# Editing a nanobody against lipoate-protein ligase

The target is lipoate-protein ligase from Candidatus Bathyarchaeota archaeon.

Target sequence: MSGANSKIFLLALKTLNLSAGSLKIFLFWWFSMLRAEYKAEGGKLIKVQLKKEDDKIGFIRITGDFFMHPEDLIEDFEKALLGCPINEDVITKVIRDFINERRATLLGATPEDFAKCIIKAGGNVG

Starting nanobody, numbered sequentially along its chain: EVQLVESGGGLVQAGESLRLSCAASGSIGDIYTAGWYRQPPGKQREGVAAIYPRGNTTYAESVKGRFAISKANAKNTVYLQMNSLRPEDTAVYYCKVLDSSDYYWGQGTQVTVSS

Predicted structure:
């Protein structure tokens, strides 16, 4: 267990005042979170936090230096990905559909770039 | 071979409702997204509504609050409930489905709303 994960464990004990059963649930959720960063040539940084459920996206948080307008679309963007299989082709197509349907402006990253970051996160060991 | 067949279109008076159906047949895989598009007379095809894998939906501003998209995964069918119809909703309506392989489009169904 890395030093960062040990600090998260200690913080959960101190800050959340969890029972033993609740602490086990919190730590399982935290350590099952997958993470990756990706930056395409000439693009901006993408960061992903991902939890898989039955080899599909169960939770996702997307941050980074790319531009998305309207900026409040990011939450809906994350929700659109829930339930997608961890498959680059499908994820790319879902993202492309979302951008087109919402008429979102996306700069510094392509649908393919997000999909690559998500696949990278999905291949990591949490 | 995958086929999408739209139904439920027709001629209605302004203020009335219609329910469009889009049934997928053949060897379609899991449906990940589905959408409804429309082409008004003399205009480009435009998006109307979409539904994503976990059921989140989006709508064009002009139909928000009046139209509702849904899907029945067990029947491989996508629906569009259209309430409070207006003459401006007159168009050929097409469904689109994304499965694991590709996008599929229906052949379209005419909706005409008279004043």
């Amino acid at each position: 267990m890395s030093g960062a994960n040990s600090k998260i464990f200690l913080l959960a004990l101190k800050t959340l005042n969890l029972s033993a059963g609740s602490l086990k649930i919190f730590l399982f959720w935290w350590f099952s979170m997958l993470r990756a960063e990706y930056k395409a040539e000439g693009g901006k940084l993408i960061k992903v936090q991902l939890k898989k459920e039955d080899d599909k996206i169960g939770f996702i948080r997307i941050t980074g230096d790319f531009f998305m307008h309207p900026e409040d679309l990011i939450e809906d963007f994350e929700k659109a990905l829930l339930g997608c299989p961890i498959n680059e082709d499908v994820i790319t197509k879902v993202i492309r559909d979302f951008i087109n349907e919402r008429r979102a402006t996306l700069l510094g990253a392509t649908p393919e770039d997000f999909a690559k970051c998500i696949i990278k996160a999905g291949g990591n060991v949490g | 071979e995958v086929q999408l067949v739209e139904s439920g279109g027709g001629l209605v008076q302004a203020g009335e409702s219609l329910r469009l159906s889009c049934a997928a047949s053949g060897s379609i895989g899991d449906i990940y997204t589905a959408g409804w598009y429309r082409q008004p007379p003399g205009k480009q095809r435009e998006g109307v509504a979409a539904i994503y894998p976990r059921g989140n939906t989006t709508y064009a501003e002009s139909v928000k609050g009046r139209f509702a998209i849904s899907k029945a995964n067990a029947k491989n069918t996508v629906y569009l409930q259209m309430n409070s119809l207006r003459p401006e909703d007159t168009a050929v309506y097409y469904c689109k489905v994304l499965d694991s392989s590709d996008y599929y489009w229906g052949q379209g169904t005419q909706v005409t709303v008279s004043s």

Every structure and binding outcome here comes from prediction, not from measurement.

## Thr58 to Lys and Ser100 to Tyr

What happens when the starting nanobody takes Thr58 to Lys in CDR2 and Ser100 to Tyr in CDR3?

The variant comes out far behind in the prediction. Thr58 originally rests against the target's Arg102, and Ser100 grazes its Val90. The edited binder cannot be placed reliably. Lysine may repel the arginine, or tyrosine may be too bulky, but neither edit is tested alone.

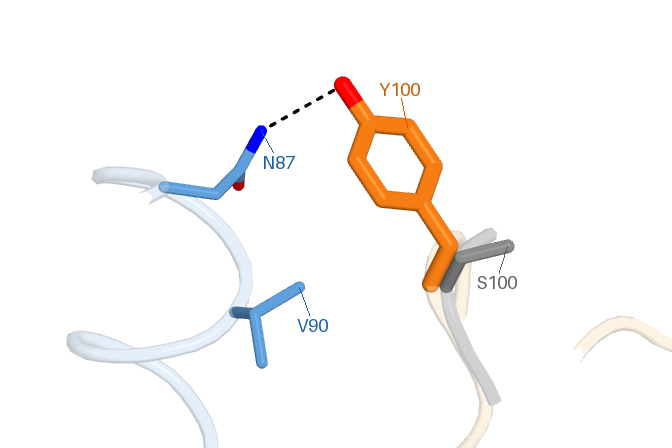
Ser100 to Tyr, with the old side chain gray, the new one orange and the target's Asn87 and Val90 blue. These views use one predicted model apiece and draw its polar contacts as dashes; the text goes by what most predictions agree on, which may be fewer bonds.

## Tyr32 to Leu and Tyr52 to Gly

How does the binder fare with Tyr32 to Leu in CDR1 and Tyr52 to Gly in CDR2?

The pair is predicted to impair binding severely. In the baseline, the best design so far, Tyr32 lies against the target's Pro85 and Val90, and Tyr52 against its Ala80 and Phe98. No dependable complex emerges after the edits, plausibly because these nonpolar surfaces lose their aromatic cover.

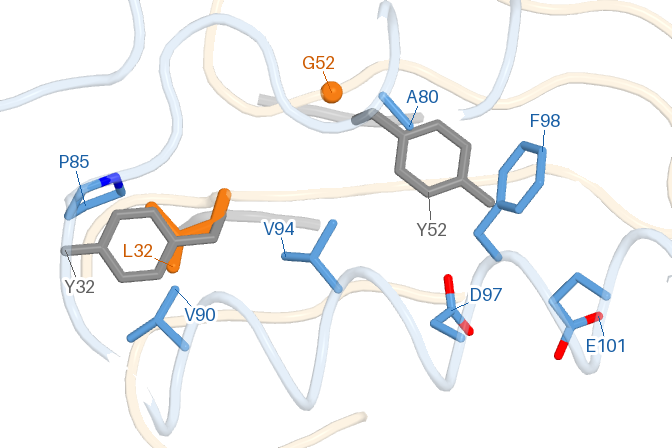
Tyr52 to Gly and Tyr32 to Leu, with target residues including Ala80, Pro85, Val90 and Phe98.

## Tyr52 to Asp and Ser101 to Arg

What follows from Tyr52 to Asp together with Ser101 to Arg in CDR3?

The prediction puts this variant far behind, with its position on the target uncertain. Aspartate would bring a charge to the target's nonpolar Ala80 and Phe98, a likely mismatch. Ser101 hydrogen bonds through its backbone to the target's Lys93, where arginine could add repulsion.

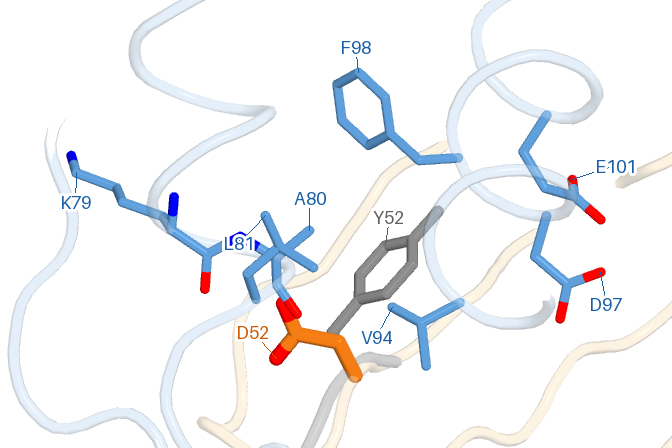
Tyr52 to Asp, laid onto the baseline's pose, with target residues including Ala80, Val94 and Phe98.

## Asn56 to Ser

What does shortening a CDR2 side chain, Asn56 to Ser, do?

This edit is predicted to improve binding, and it joins the baseline. Asn56 sits against the target's Lys79, whereas serine only brushes that residue and neighbouring Ala80. The lighter contact does not itself explain the gain.

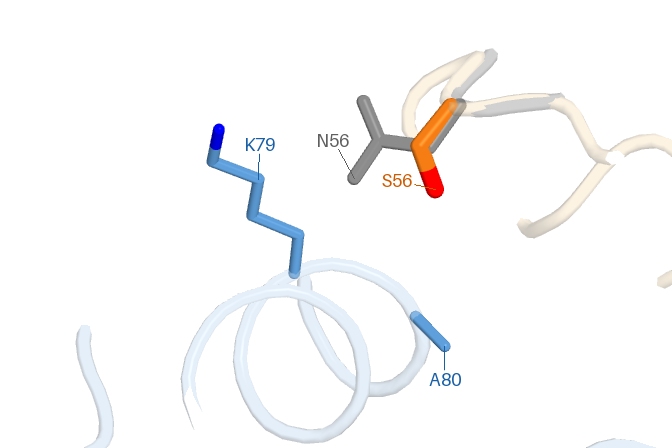
Asn56 to Ser beside the target's Lys79 and Ala80.

## Tyr32 to Phe and Tyr103 to Pro

Where does a variant land with Tyr32 to Phe and, in CDR3, Tyr103 to Pro?

It lands far behind in the prediction, without a trustworthy bound arrangement. Tyr103 lies against the target's Lys93 and Asp97, hydrogen bonding to the lysine's backbone and to the aspartate. Proline cannot donate such bonds and may bend the loop. Phe32 lacks only a hydroxyl, but its share of the loss is unknown.

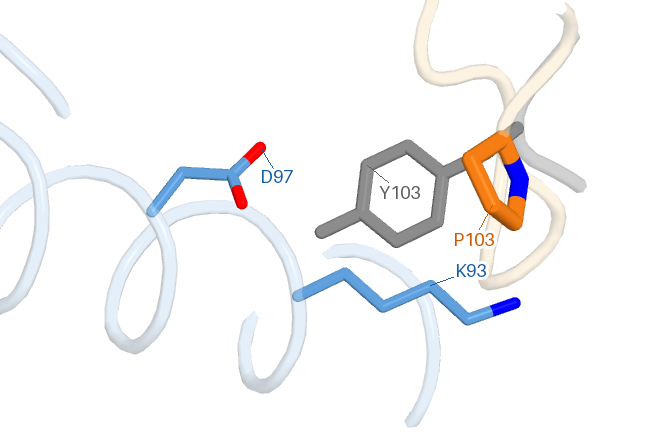
Tyr103 to Pro, overlaid on the baseline's pose, with the target's Lys93 and Asp97.

## Ser56 to Val and Tyr103 to Lys

How do Ser56 to Val and Tyr103 to Lys compare with the baseline?

Together they are predicted to impair binding greatly, and the complex becomes uncertain. Lysine might pair with the target's Asp97, but it gives up the ring and would also lie near the target's positive Lys93. Branched valine could separately fit poorly where serine skims the target's Lys79 and Ala80.

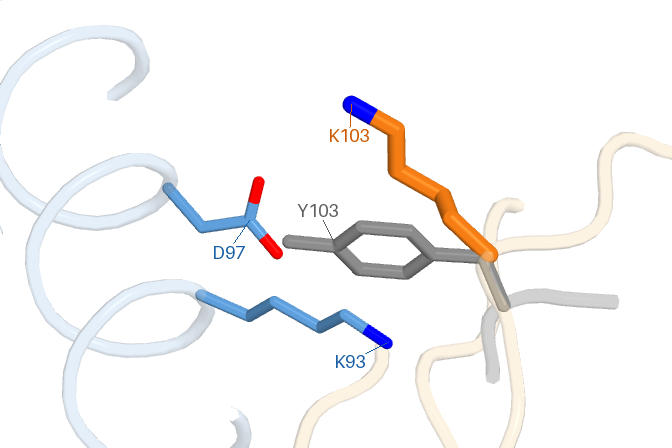
Tyr103 to Lys near the target's Lys93 and Asp97.

## Thr33 to Arg and Tyr103 to Asp

What is the effect of Thr33 to Arg in CDR1 combined with Tyr103 to Asp?

The variant comes out ahead in the prediction, and both edits are carried forward. Thr33 touches the target's Val94; Arg33 instead lies along the target's Asp97 and forms salt bridges with it and Glu101. The binder's Leu98 takes up contact with that valine.

There are apparent costs. Asp103 replaces tyrosine's packing and hydrogen bonds with a like charge near the target's Asp97. The binder's Tyr37 loses its hydrogen bond to target Glu101, and its Tyr52 leaves target Phe98. The salt bridges may outweigh all this, though the edits are not separated.

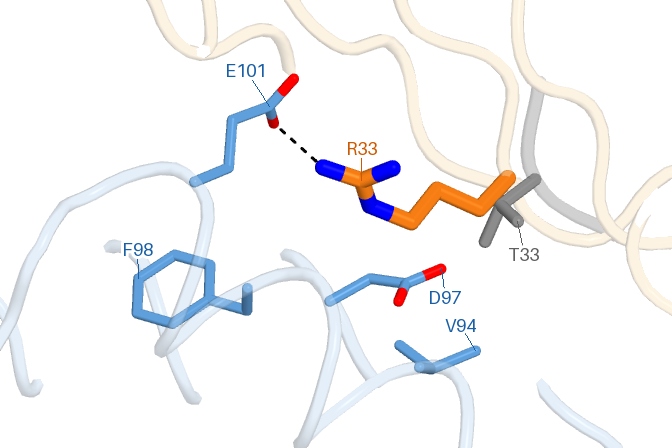
Thr33 to Arg with the target's Val94, Asp97, Phe98 and Glu101.

## Asp30 to Glu and Thr58 to Trp

What comes of two larger side chains, Asp30 to Glu in CDR1 and Thr58 to Trp?

They are predicted to improve binding, and both enter the baseline. Asp30 has no lasting partner, while glutamate, one carbon longer, reaches a salt bridge with the target's Lys56. Trp58 keeps threonine's contact with the target's Arg102 and extends over its Glu101. The binder's Tyr52 also regains target Phe98 and now touches and hydrogen bonds to target Glu101. Greater reach may help at either edited position.

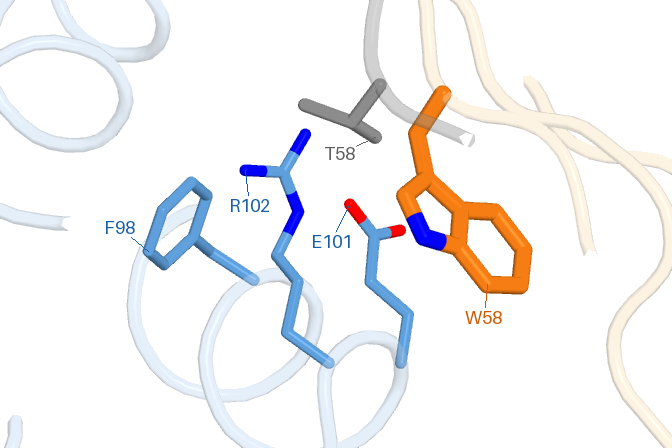
Thr58 to Trp with the target's Phe98, Glu101 and Arg102.

## Ser100 to Ala

How does the prediction respond to Ser100 to Ala?

The variant comes out about level, so the baseline keeps serine. Ser100 only grazes the target's Val90, and alanine makes similarly faint contact with its Asn87 and Val90. The hydroxyl seems to contribute little.

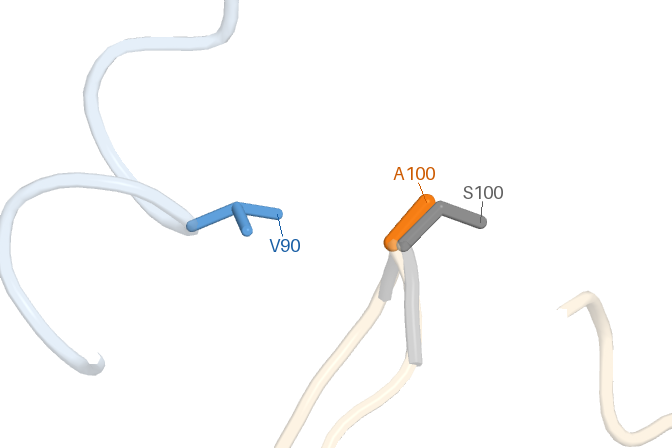
Ser100 to Ala beside the target's Val90.

## Tyr32 to Glu

What does Tyr32 to Glu do on its own?

It is predicted to impair binding sharply. Tyrosine's ring covers the target's Pro85 and Val90, and with glutamate the binder finds no reliable placement. This single edit suggests that a flexible acid is a poor partner for that nonpolar patch.

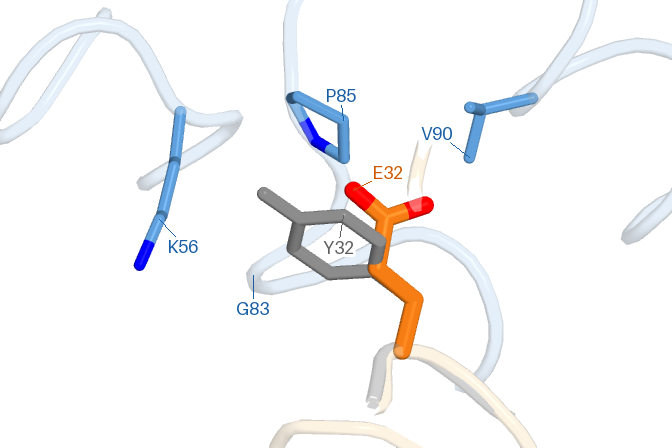
Tyr32 to Glu, laid onto the baseline's pose, with the target's Lys56, Gly83, Pro85 and Val90.

## Arg33 to Asp and Asp99 to Thr

How does the binder do with Arg33 to Asp plus Asp99 to Thr in CDR3?

It falls far behind in the prediction, and no credible complex forms. Reversing the charge at position 33 removes the salt bridges to the target's Asp97 and Glu101 and would set an acid against acids. That is the likelier cause, since Asp99 scarcely meets the target's Val90, although threonine could alter the loop.

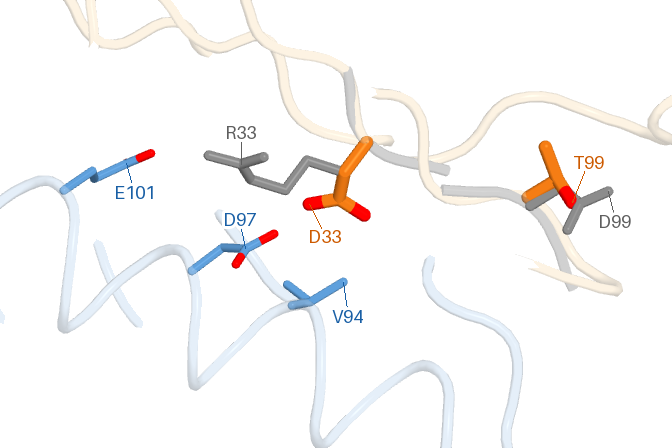
Arg33 to Asp and Asp99 to Thr, overlaid on the baseline's pose, with the target's Val94, Asp97 and Glu101.

## Tyr32 to Val and Tyr52 to Phe

What results from two nonpolar replacements, Tyr32 to Val and Tyr52 to Phe?

The pair is predicted to impair binding by a wide margin. Val32 still meets the target's Pro85 and Val90. Phe52 keeps only target Ala80, losing Val94, Phe98 and Glu101, along with the hydrogen bond to that glutamate.

Elsewhere, the binder's Pro53 and Arg54 gain contact with the target's Leu82 and Gly58 respectively, and its Asp103 is no longer close to target Asp97, yet this does not compensate. The missing hydroxyl at 52 may matter, as may the smaller surface at 32.

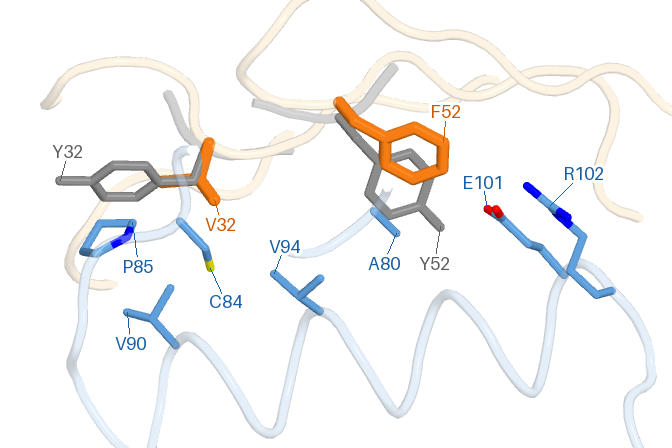
Tyr52 to Phe and Tyr32 to Val, with target residues including Ala80, Pro85, Val90 and Glu101.

## Trp58 to Pro

Where does Trp58 to Pro leave the design?

It comes out far behind in the prediction. Tryptophan spans the target's Glu101 and Arg102, while proline hardly reaches the arginine. The binder's Tyr52 also loses target Phe98 and both its packing and its hydrogen bond with target Glu101. Tryptophan may therefore support Tyr52, though proline could also distort the backbone.

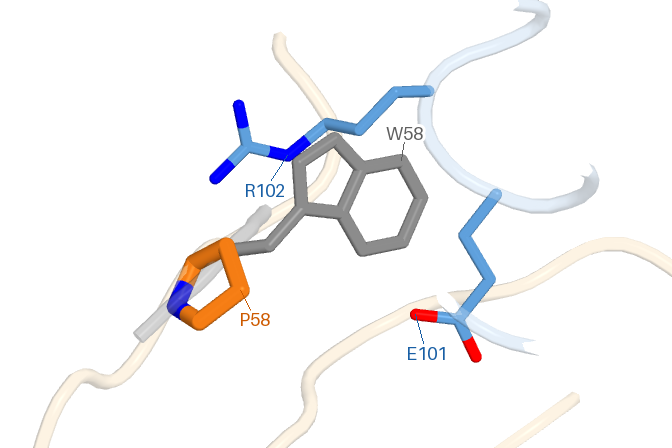
Trp58 to Pro with the target's Glu101 and Arg102.

## Tyr32 to Trp

What happens with a larger ring system, Tyr32 to Trp?

The edit is predicted to impair binding, though less than glutamate at this position. Tryptophan retains tyrosine's contacts with the target's Pro85 and Val90 and adds its Lys56. The contacts do not explain the loss: touching more residues need not mean fitting better.

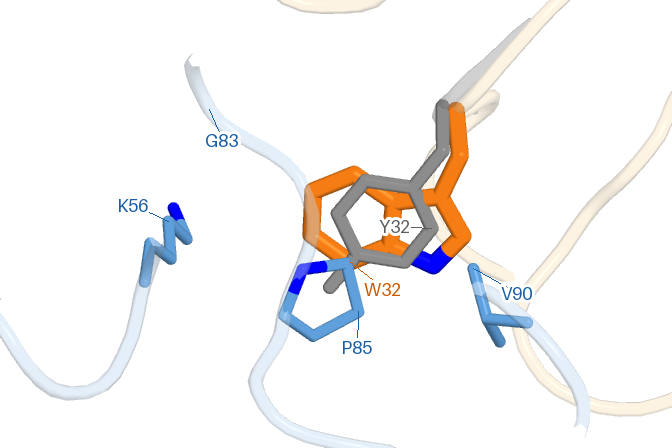
Tyr32 to Trp with the target's Lys56, Gly83, Pro85 and Val90.

## Tyr52 to Lys and Leu98 to Phe

How does Tyr52 to Lys fare alongside Leu98 to Phe in CDR3?

The prediction places the variant far behind and leaves its docking unresolved. Lysine could in principle pair with the target's Glu101, but probably cannot replace a ring against its Ala80, Val94 and Phe98. Phenylalanine may also crowd the spot where Leu98 meets the target's Lys93.

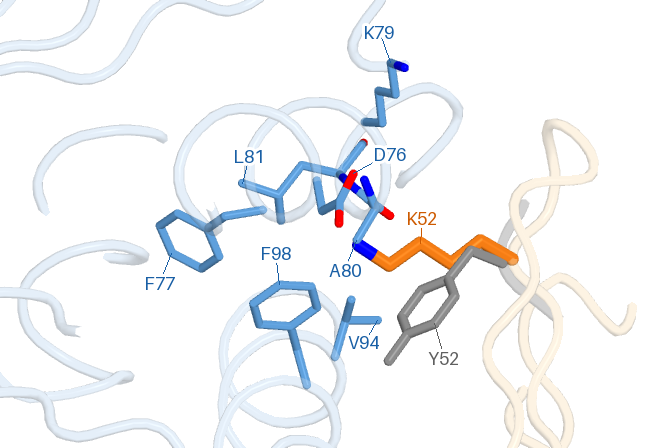
Tyr52 to Lys, laid onto the baseline's pose, with target residues including Ala80, Val94 and Phe98.

## Pro53 to Trp

What does Pro53 to Trp in CDR2 bring?

It is predicted to impair binding heavily. Proline nestles against the target's Gly83 and Cys84, whereas tryptophan merely brushes the glycine, and the binder's Tyr52 loses target Phe98. A compact, rigid residue probably lets the two loops approach more closely.

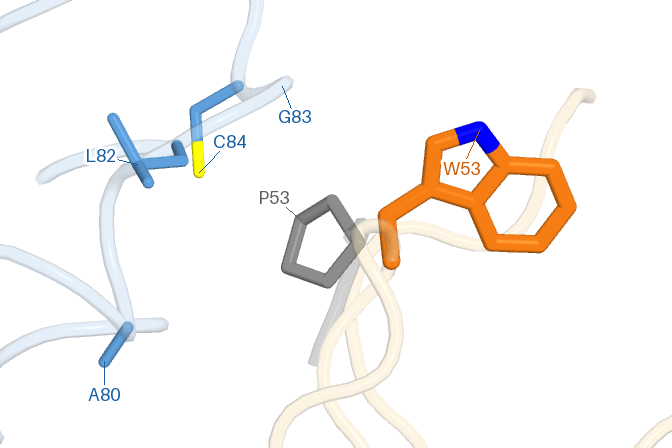
Pro53 to Trp with the target's Ala80, Leu82, Gly83 and Cys84.

## The resulting design

The best design carries Asp30 to Glu, Thr33 to Arg, Asn56 to Ser, Thr58 to Trp and Tyr103 to Asp. It comes out far ahead of the start in the prediction, with a confidently modelled interface.

Final sequence: EVQLVESGGGLVQAGESLRLSCAASGSIGEIYRAGWYRQPPGKQREGVAAIYPRGSTWYAESVKGRFAISKANAKNTVYLQMNSLRPEDTAVYYCKVLDSSDDYWGQGTQVTVSS

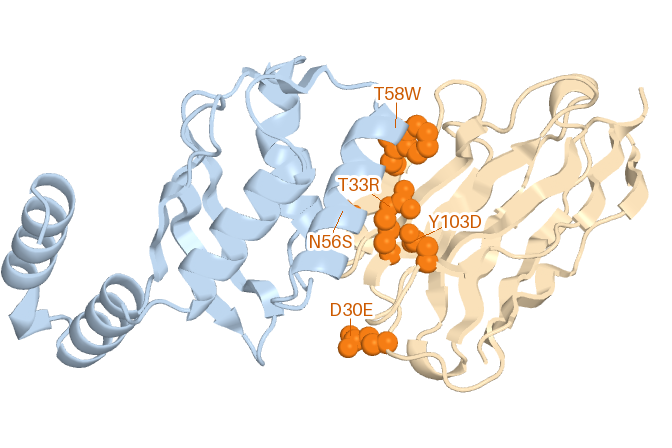
The whole final complex, with the target pale blue, the binder pale orange and the side chains that differ from the start as orange spheres.

## What this target wants from a binder

The predictions favor tyrosine at binder position 32, over the target's Pro85 and Val90, and at 52, where it covers the target's Ala80, Val94 and Phe98 and hydrogen bonds to its Glu101. They also favor compact Pro53 against the target's Gly83 and Cys84, small Ser56, and broad Trp58 across the target's Glu101 and Arg102.

Around this packing, the favored design pairs opposite charges. The binder's Arg33 meets target Asp97 and Glu101, and its Glu30 meets target Lys56, although each arrives with another edit. The binder's unedited Arg54, Lys96 and Asp102 pair with the target's Glu53, Asp97 and Lys93 respectively. Its Asp103 is tolerated beside a like charge but is not shown to help, and position 100 accepts serine or alanine.

Single edits argue against glutamate or tryptophan at binder position 32, tryptophan at 53 and proline at 58. With less certainty, because the edits come in pairs, the predictions also disfavor replacing Tyr52, an acid at 33, lysine at 58, and proline or lysine at 103.